Designing a minibinder against an archaeal PepSY domain-containing protein

The target, a PepSY domain-containing protein from a Candidatus Woesearchaeota archaeon, has this sequence: MLEFKQALSKLHASETFRDYQKKNASSYLTNSLHINEWQINYFSPKTHLITSFIINSKIDSKIKKKTLEAKNQKFPVLNKNKIHIDVEKALSNSVNNASSNELNKSNGVTIIIIQTENSIPVWNISIPTASLKVINIKVSAESGDILEKSEKSIIETR

The starting design, an 83-residue helical minibinder, has this one: MSKEIKKAMKELEKEIKNKDFDFEEVKEKLSKAAEELILETLAVGNPLYQDFIDMYTDVYFSKNRKELKKIFDDYYKYIKEND

This is the structural model for those sequences.
Amino acid sequence: MLEFKQALSKLHASETFRDYQKKNASSYLTNSLHINEWQINYFSPKTHLITSFIINSKIDSKIKKKTLEAKNQKFPVLNKNKIHIDVEKALSNSVNNASSNELNKSNGVTIIIIQTENSIPVWNISIPTASLKVINIKVSAESGDILEKSEKSIIETR
Amino acid sequence: MSKEIKKAMKELEKEIKNKDFDFEEVKEKLSKAAEELILETLAVGNPLYQDFIDMYTDVYFSKNRKELKKIFDDYYKYIKEND
Repeated sequence: MLEFKQALSKLHASETFRDYQKKNASSYLTNSLHINEWQINYFSPKTHLITSFIINSKIDSKIKKKTLEAKNQKFPVLNKNKIHIDVEKALSNSVNNASSNELNKSNGVTIIIIQTENSIPVWNISIPTASLKVINIKVSAESGDILEKSEKSIIETR
Repeated sequence: MSKEIKKAMKELEKEIKNKDFDFEEVKEKLSKAAEELILETLAVGNPLYQDFIDMYTDVYFSKNRKELKKIFDDYYKYIKEND
């Protein structure tokens, strides 16, 4: 799995993003999501559109782009310079604080969101566990502190 | 919801009606649909992305056709009601 800042650097070096930015100078990074690949979301306040960039880890792969009409009025800025703790460290902090029965460290099943909450960048990490629970952990991307932890039983929530 | 997701769900609806549907194949297809639902809803600021995280994890832990069919039926109804 690429670190988020590495995925951002790959995006910013691409012709796809440079062409996008020329036409969308007021757009900004608002959030990102990783399940199997990084999806990096830019919001344009001028057009009220979200542009999603899909970042493949392969060196020579082209960056895919999707344009979506935003459903919400507000998208906070995600300031990369406030991200002092990148995804691998955030995951390590989350796993070390998870219950001892958590064994799944595969990126294919872990859902990772980075977005601004209360003016700070926050990692929102959802980890399925072997005991049929989902552990949700919020980690400050500034400090690495665990901000919130919750557990949910999958079988009994439905 | 995108045309691609709607098409995938309609194809799954047909597949799941077969009582002998391939569990692993349908599980993988439903997992991909849940992933795309999370990605699309988060991107546009729709708070439903949290419900689709639940869908993704429910599918991940499903063990048999009965559970997988219940998950599909519940979320397909939910998607249609909120589209």

The site consists mainly of target strands and adjoining loops. The binder's second helix lies against target L33, I35, Q39 and L68, while its third helix covers a largely hydrophobic stretch including target V109, I111, I113, P128, L132 and I154. Charged pairs form with target K66, K152 and R158. Below, target residues are labeled as such, and all others belong to the binder.

Every structure and binding effect described here is inferred by computation, not observed in an experiment. Each variant is built on and compared with the working design, the best one so far.

We begin with I38->E/Y60->R, which in the model appears to impair binding. In the second helix, I38 rests on target L33 and I35, but glutamate keeps only L33. In the third, Y60 lies on target V109, whereas arginine merely grazes target N107 and G108. V44 also loses its backbone hydrogen bond to target N72. Putting charges against hydrophobic surface is a plausible cause, though either mutation could be responsible.

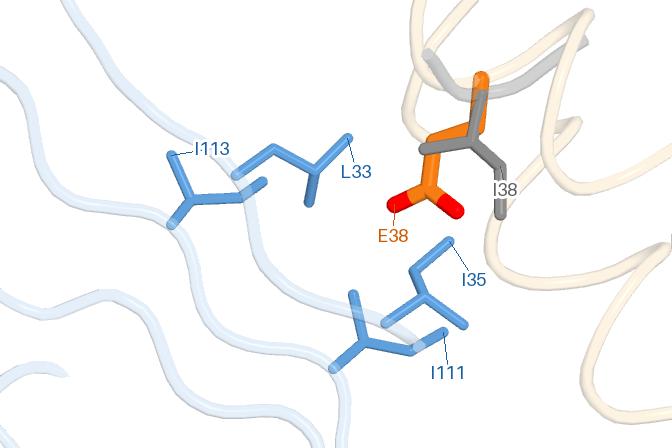
I38->E is shown near target L33, I35, I111 and I113, with the old side chain gray, the new one orange and target residues blue. Dashes in these pictures mark polar contacts in a single prediction; the text follows the consensus of the predictions, so the two can differ.

I53->W is a predicted loss for binding. I53 sits in the third helix against target I111, and with tryptophan the complex cannot be modeled reliably. The large rings may not fit, but no contacts are available to confirm this.

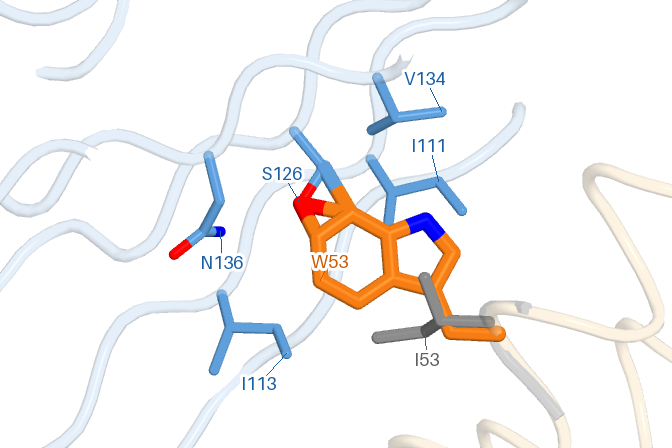
I53->W is shown with target I111, I113, S126 and V134.

With Y56->S/F61->I, computed affinity falls below that of the working design. Y56 covers target I35 and I111, while serine makes no lasting contact. F61 reaches target P128, T129, L132 and I154, and isoleucine keeps only the last two. I38 also comes away from target L33. Removing both aromatic rings from the third helix probably leaves too much hydrophobic surface uncovered.

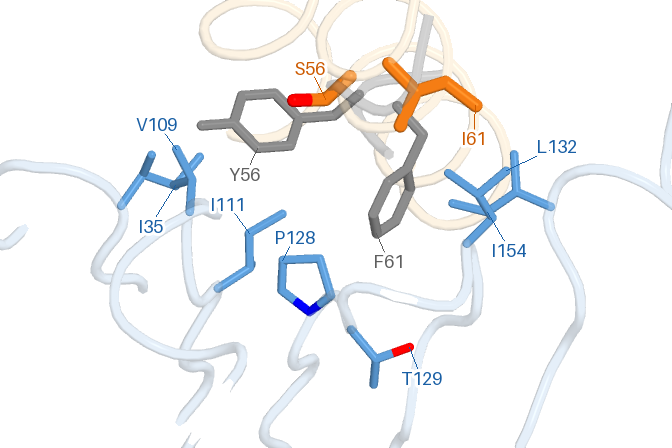
Y56->S/F61->I is shown with target I35, V109, I111, P128, L132 and I154.

Carrying A43->S/V44->F, the binder is expected to bind less readily. At the end of the second helix, A43 lightly brushes several residues, including target Q39, I50 and F75. V44 nestles against target L68, A70 and K71, and its backbone hydrogen-bonds to those of target K71 and N72. The variant has no trustworthy modeled placement, so crowding of this corner is only a guess.

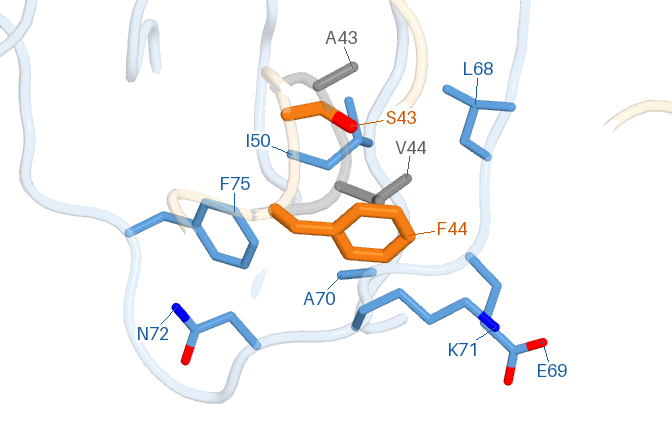
A43->S/V44->F, laid onto the earlier design's pose, is shown with target I50, L68, A70, K71 and N72.

The predicted outcome of L39->N/Y56->F is a large gain in binding. L39 touches target L33 and Q39, hydrogen-bonding to the latter through backbone. Asparagine keeps both neighbors and hydrogen-bonds to target Q39 and S52, so a polar group seems to suit this partly polar spot. F56, lacking tyrosine's hydroxyl, retains target I35 and I111 and adds target V109. We cannot divide the credit, and both mutations enter the working design.

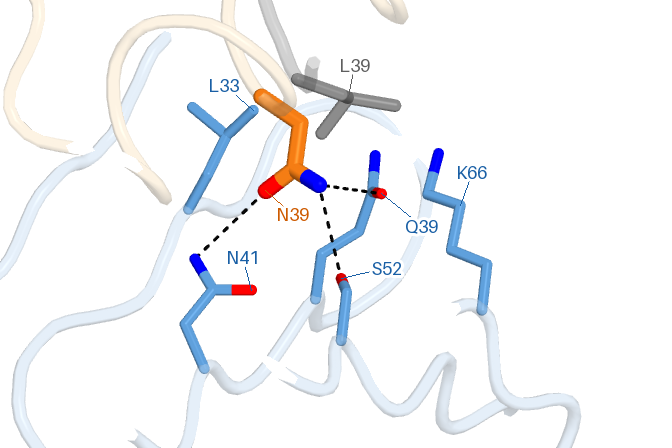
L39->N is shown with target L33, Q39, N41 and S52.

E40->K/Y49->F leaves the binder's modeled hold much looser. Position 40 still touches target L68, and position 49 still touches target I113, while Y60 shifts from target V109 to hydrogen bonds with the backbone of target N107 and G108. These contacts do not explain so large a loss. The new positive charge near target K66 and the missing hydroxyl are both suspects.

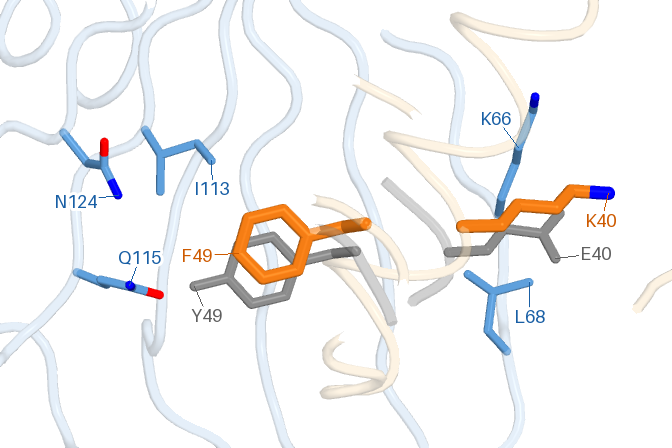
E40->K/Y49->F is shown with target K66, L68, I113 and Q115.

Modeling E36->W/G45->M suggests that binding is essentially unaffected. Tryptophan gives up the salt bridge from E36 to target K66. In the loop after the second helix, G45 scarcely reaches target F75, whereas methionine lies on target F75 and P76, and neighboring V44 rearranges its contacts. The changes may offset each other, or each may matter little. The working design stays as it is.

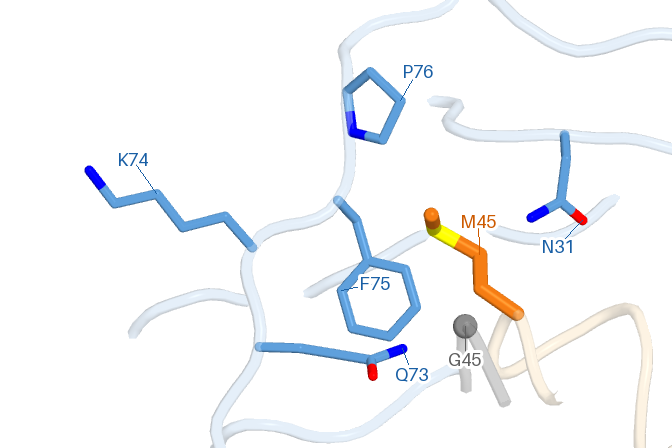
G45->M is shown with target Q73, K74, F75 and P76.

E35->Y/N39->H is predicted to be a large loss for binding. In the second helix, tyrosine stays on target I35 but lacks the hydrogen bond from E35 to target N36. Histidine keeps target L33 and the bond to target Q39, but loses the bond to target S52. Two bulkier rings may fit this polar edge poorly, although their effects cannot be separated.

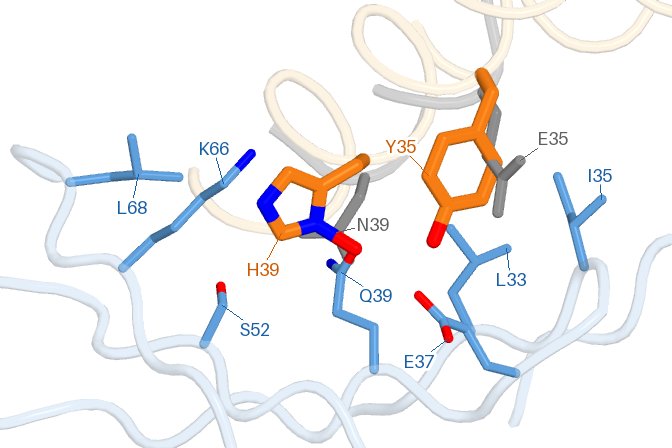
E35->Y/N39->H is shown with target L33, I35, Q39 and S52.

For E35->Q/F61->L, computed affinity is sharply diminished. Although glutamine has nearly the shape of glutamate, it too loses the hydrogen bond to target N36. Leucine only skims target L132 and I154, where phenylalanine fills a patch extending to target P128, T129 and K133. The salt bridge from D54 to target K152 also disappears. The interface thus seems to weaken along both helices.

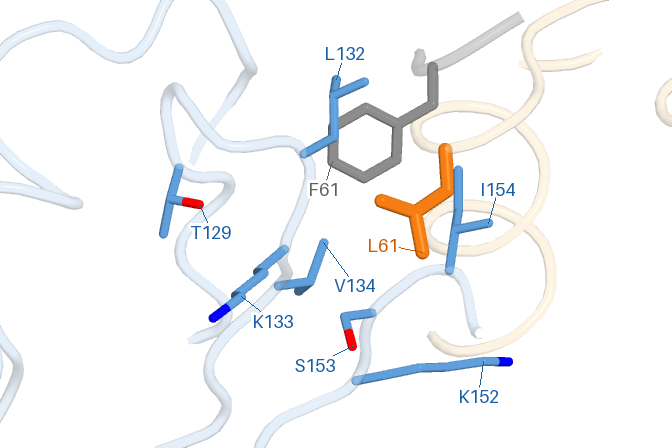
F61->L is shown with target T129, L132, K133 and I154.

Given L42->K alone, the binder is expected to bind far less readily. L42 lies in the second helix against target L33 and I113, and the lysine variant yields no dependable complex. A likely reason is the cost of burying a charge between hydrophobic side chains.

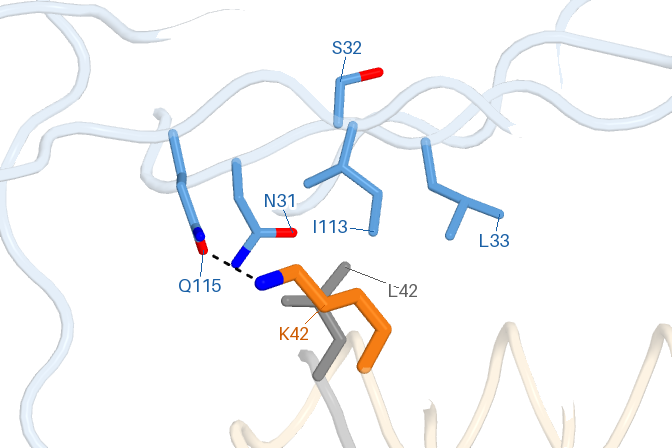
L42->K is shown with target N31, L33, I113 and Q115.

The modeled outcome of E36->D/V44->I is a gain in binding. The shorter aspartate loses the salt bridge to target K66, which again looks dispensable. Isoleucine keeps target L68 and A70 but not target E69, and I53 picks up target S126. One extra carbon at position 44 may fill its hydrophobic corner better, but the contacts give no clear explanation. Both mutations are carried forward.

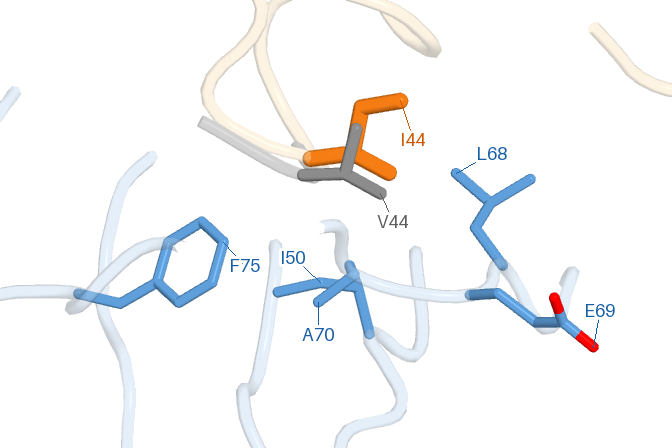
V44->I is shown with target I50, L68, E69 and A70.

D36->Q/I38->V leaves the predicted hold about as it was. Glutamine, like aspartate, hardly reaches target K66, with which E4 now forms a salt bridge. Valine touches target L33 and I35, where isoleucine in the working design touches only L33. A smaller branched hydrophobic residue appears adequate here, but the pair is not adopted.

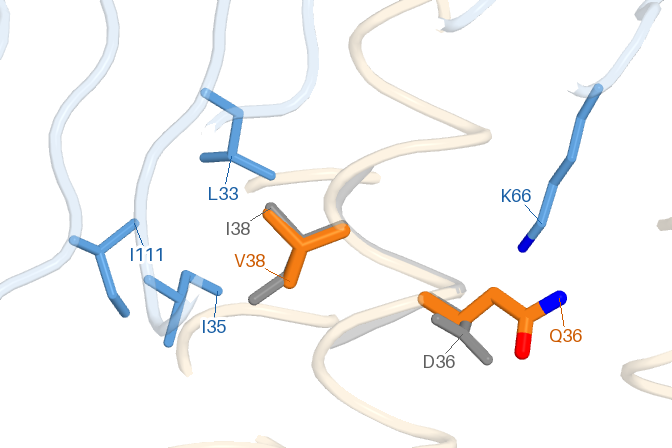
D36->Q/I38->V is shown with target L33, I35, K66 and I111.

When E35->P is modeled, it appears to impair binding. Proline remains against target I35 without the hydrogen bond to target N36, and D54 and T57 lose target I154. Tyrosine and glutamine also lacked that bond, which suggests that it matters, though proline could additionally disturb the helix.

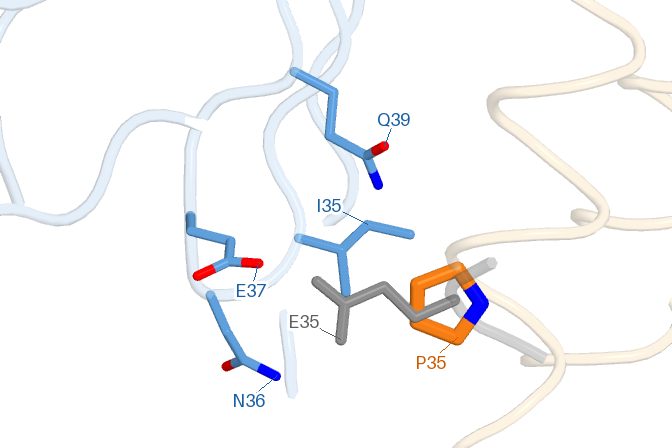
E35->P is shown with target I35, N36, E37 and Q39.

I53->S is a large predicted loss for binding. Isoleucine rests on target I111 and S126, while serine only brushes I111. Further along the helix, contacts with target P128 and I154 vanish, as does the salt bridge from D58 to target R158. Since tryptophan also fared worse, this position seems to need a medium-sized hydrophobic side chain.

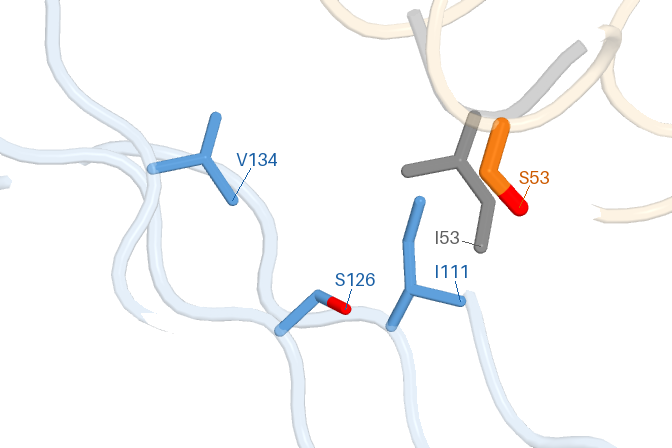
I53->S is shown with target I111, S126 and V134.

With N39->T, computed affinity is roughly retained. Threonine keeps target L33 and Q39, with a backbone hydrogen bond to the latter, but loses the bond to target S52. That bond is therefore probably not essential, and being small and polar may matter more. Asparagine stays in the working design.

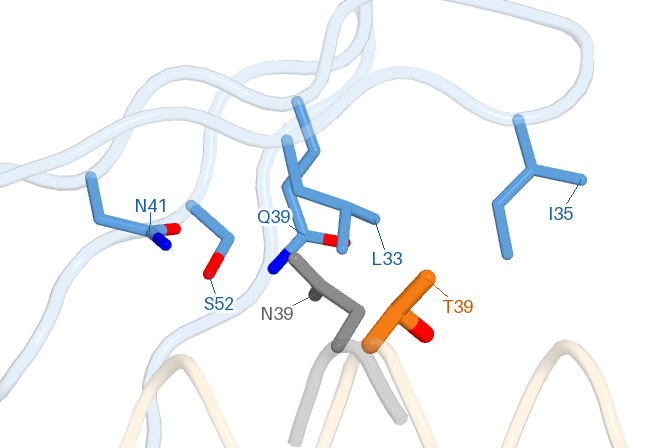
N39->T is shown with target L33, Q39, N41 and S52.

After D58->E, the binder is expected to bind more readily. Both acids, late in the third helix, touch target I154 and form a salt bridge with target R158. The only new contact brings K70 near that arginine, a pairing of like charges that cannot explain a gain. Perhaps the longer side chain reaches its partner with less strain, or helps through glutamate's greater preference for helices. The mutation is kept.

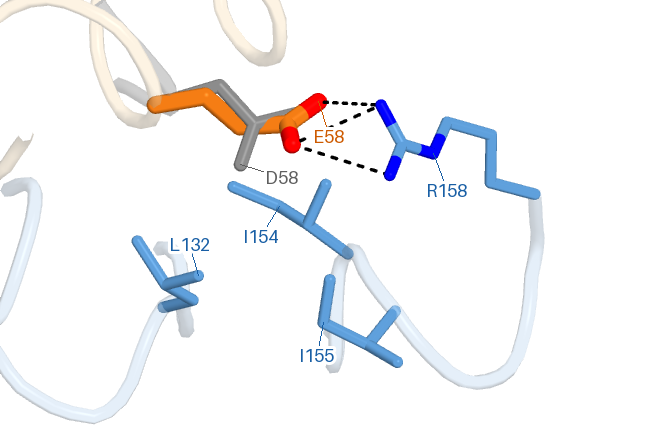
D58->E is shown with target L132, I154 and R158.

The predicted outcome of E35->P/F61->M is a loss of binding. Proline again gives up the hydrogen bond to target N36, now making a backbone bond to target Q39. Methionine keeps target P128 and L132 but loses target T129 and A130, and L42 leaves target L33. Because proline was unfavorable by itself, we cannot say what methionine contributes.

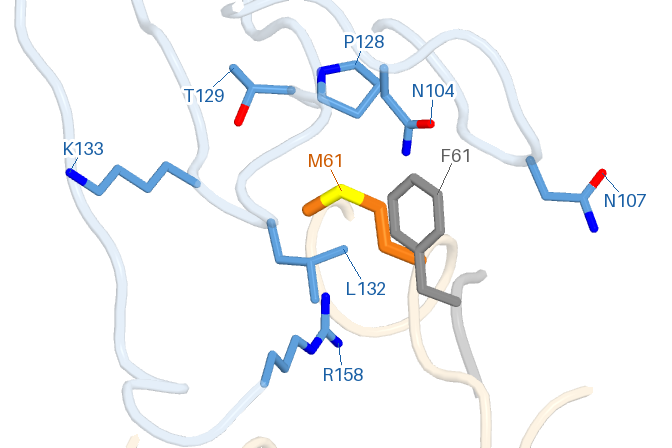
F61->M is shown with target P128, T129, L132 and K133.

The best design overall combines E36->D, L39->N, V44->I, Y56->F and D58->E. It has a confidently modeled interface and is predicted to bind far better than the starting design.

Its sequence is: MSKEIKKAMKELEKEIKNKDFDFEEVKEKLSKAAEDLINETLAIGNPLYQDFIDMFTEVYFSKNRKELKKIFDDYYKYIKEND

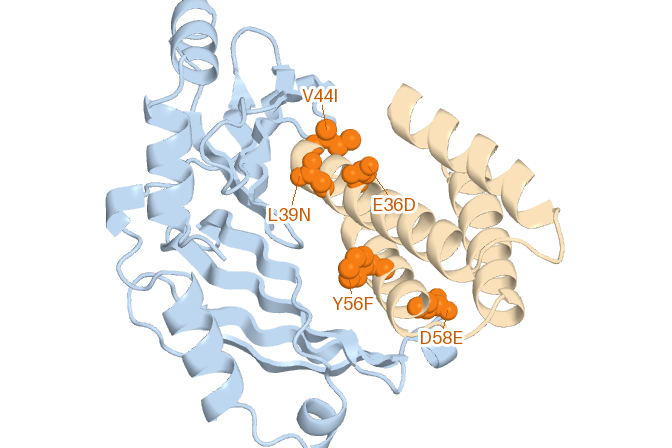
The whole final complex is shown with the target pale blue, the binder pale orange and side chains that differ from the start as orange spheres.

For this target, the predictions favor a well-fitted hydrophobic center: leucine at 42 against target L33 and I113, isoleucine at 53 against target I111, and branched hydrophobic residues at 38 and 44. They also favor aromatic rings at 56, 60 and 61 over the patch spanning target I35, V109, P128 and L132, although those positions were changed only in pairs.

Around that center, the models prefer glutamate at 35 for target N36, a small polar residue at 39 beside target Q39, and glutamate at 58 for target R158. Position 36 appears permissive, while E40 and Y49 are safest left alone. The predictions argue against a charge at 42, very large or small polar side chains at 53, and proline at 35, and more tentatively against a charge at 38, a bulky ring at 44 or loss of the ring at 61.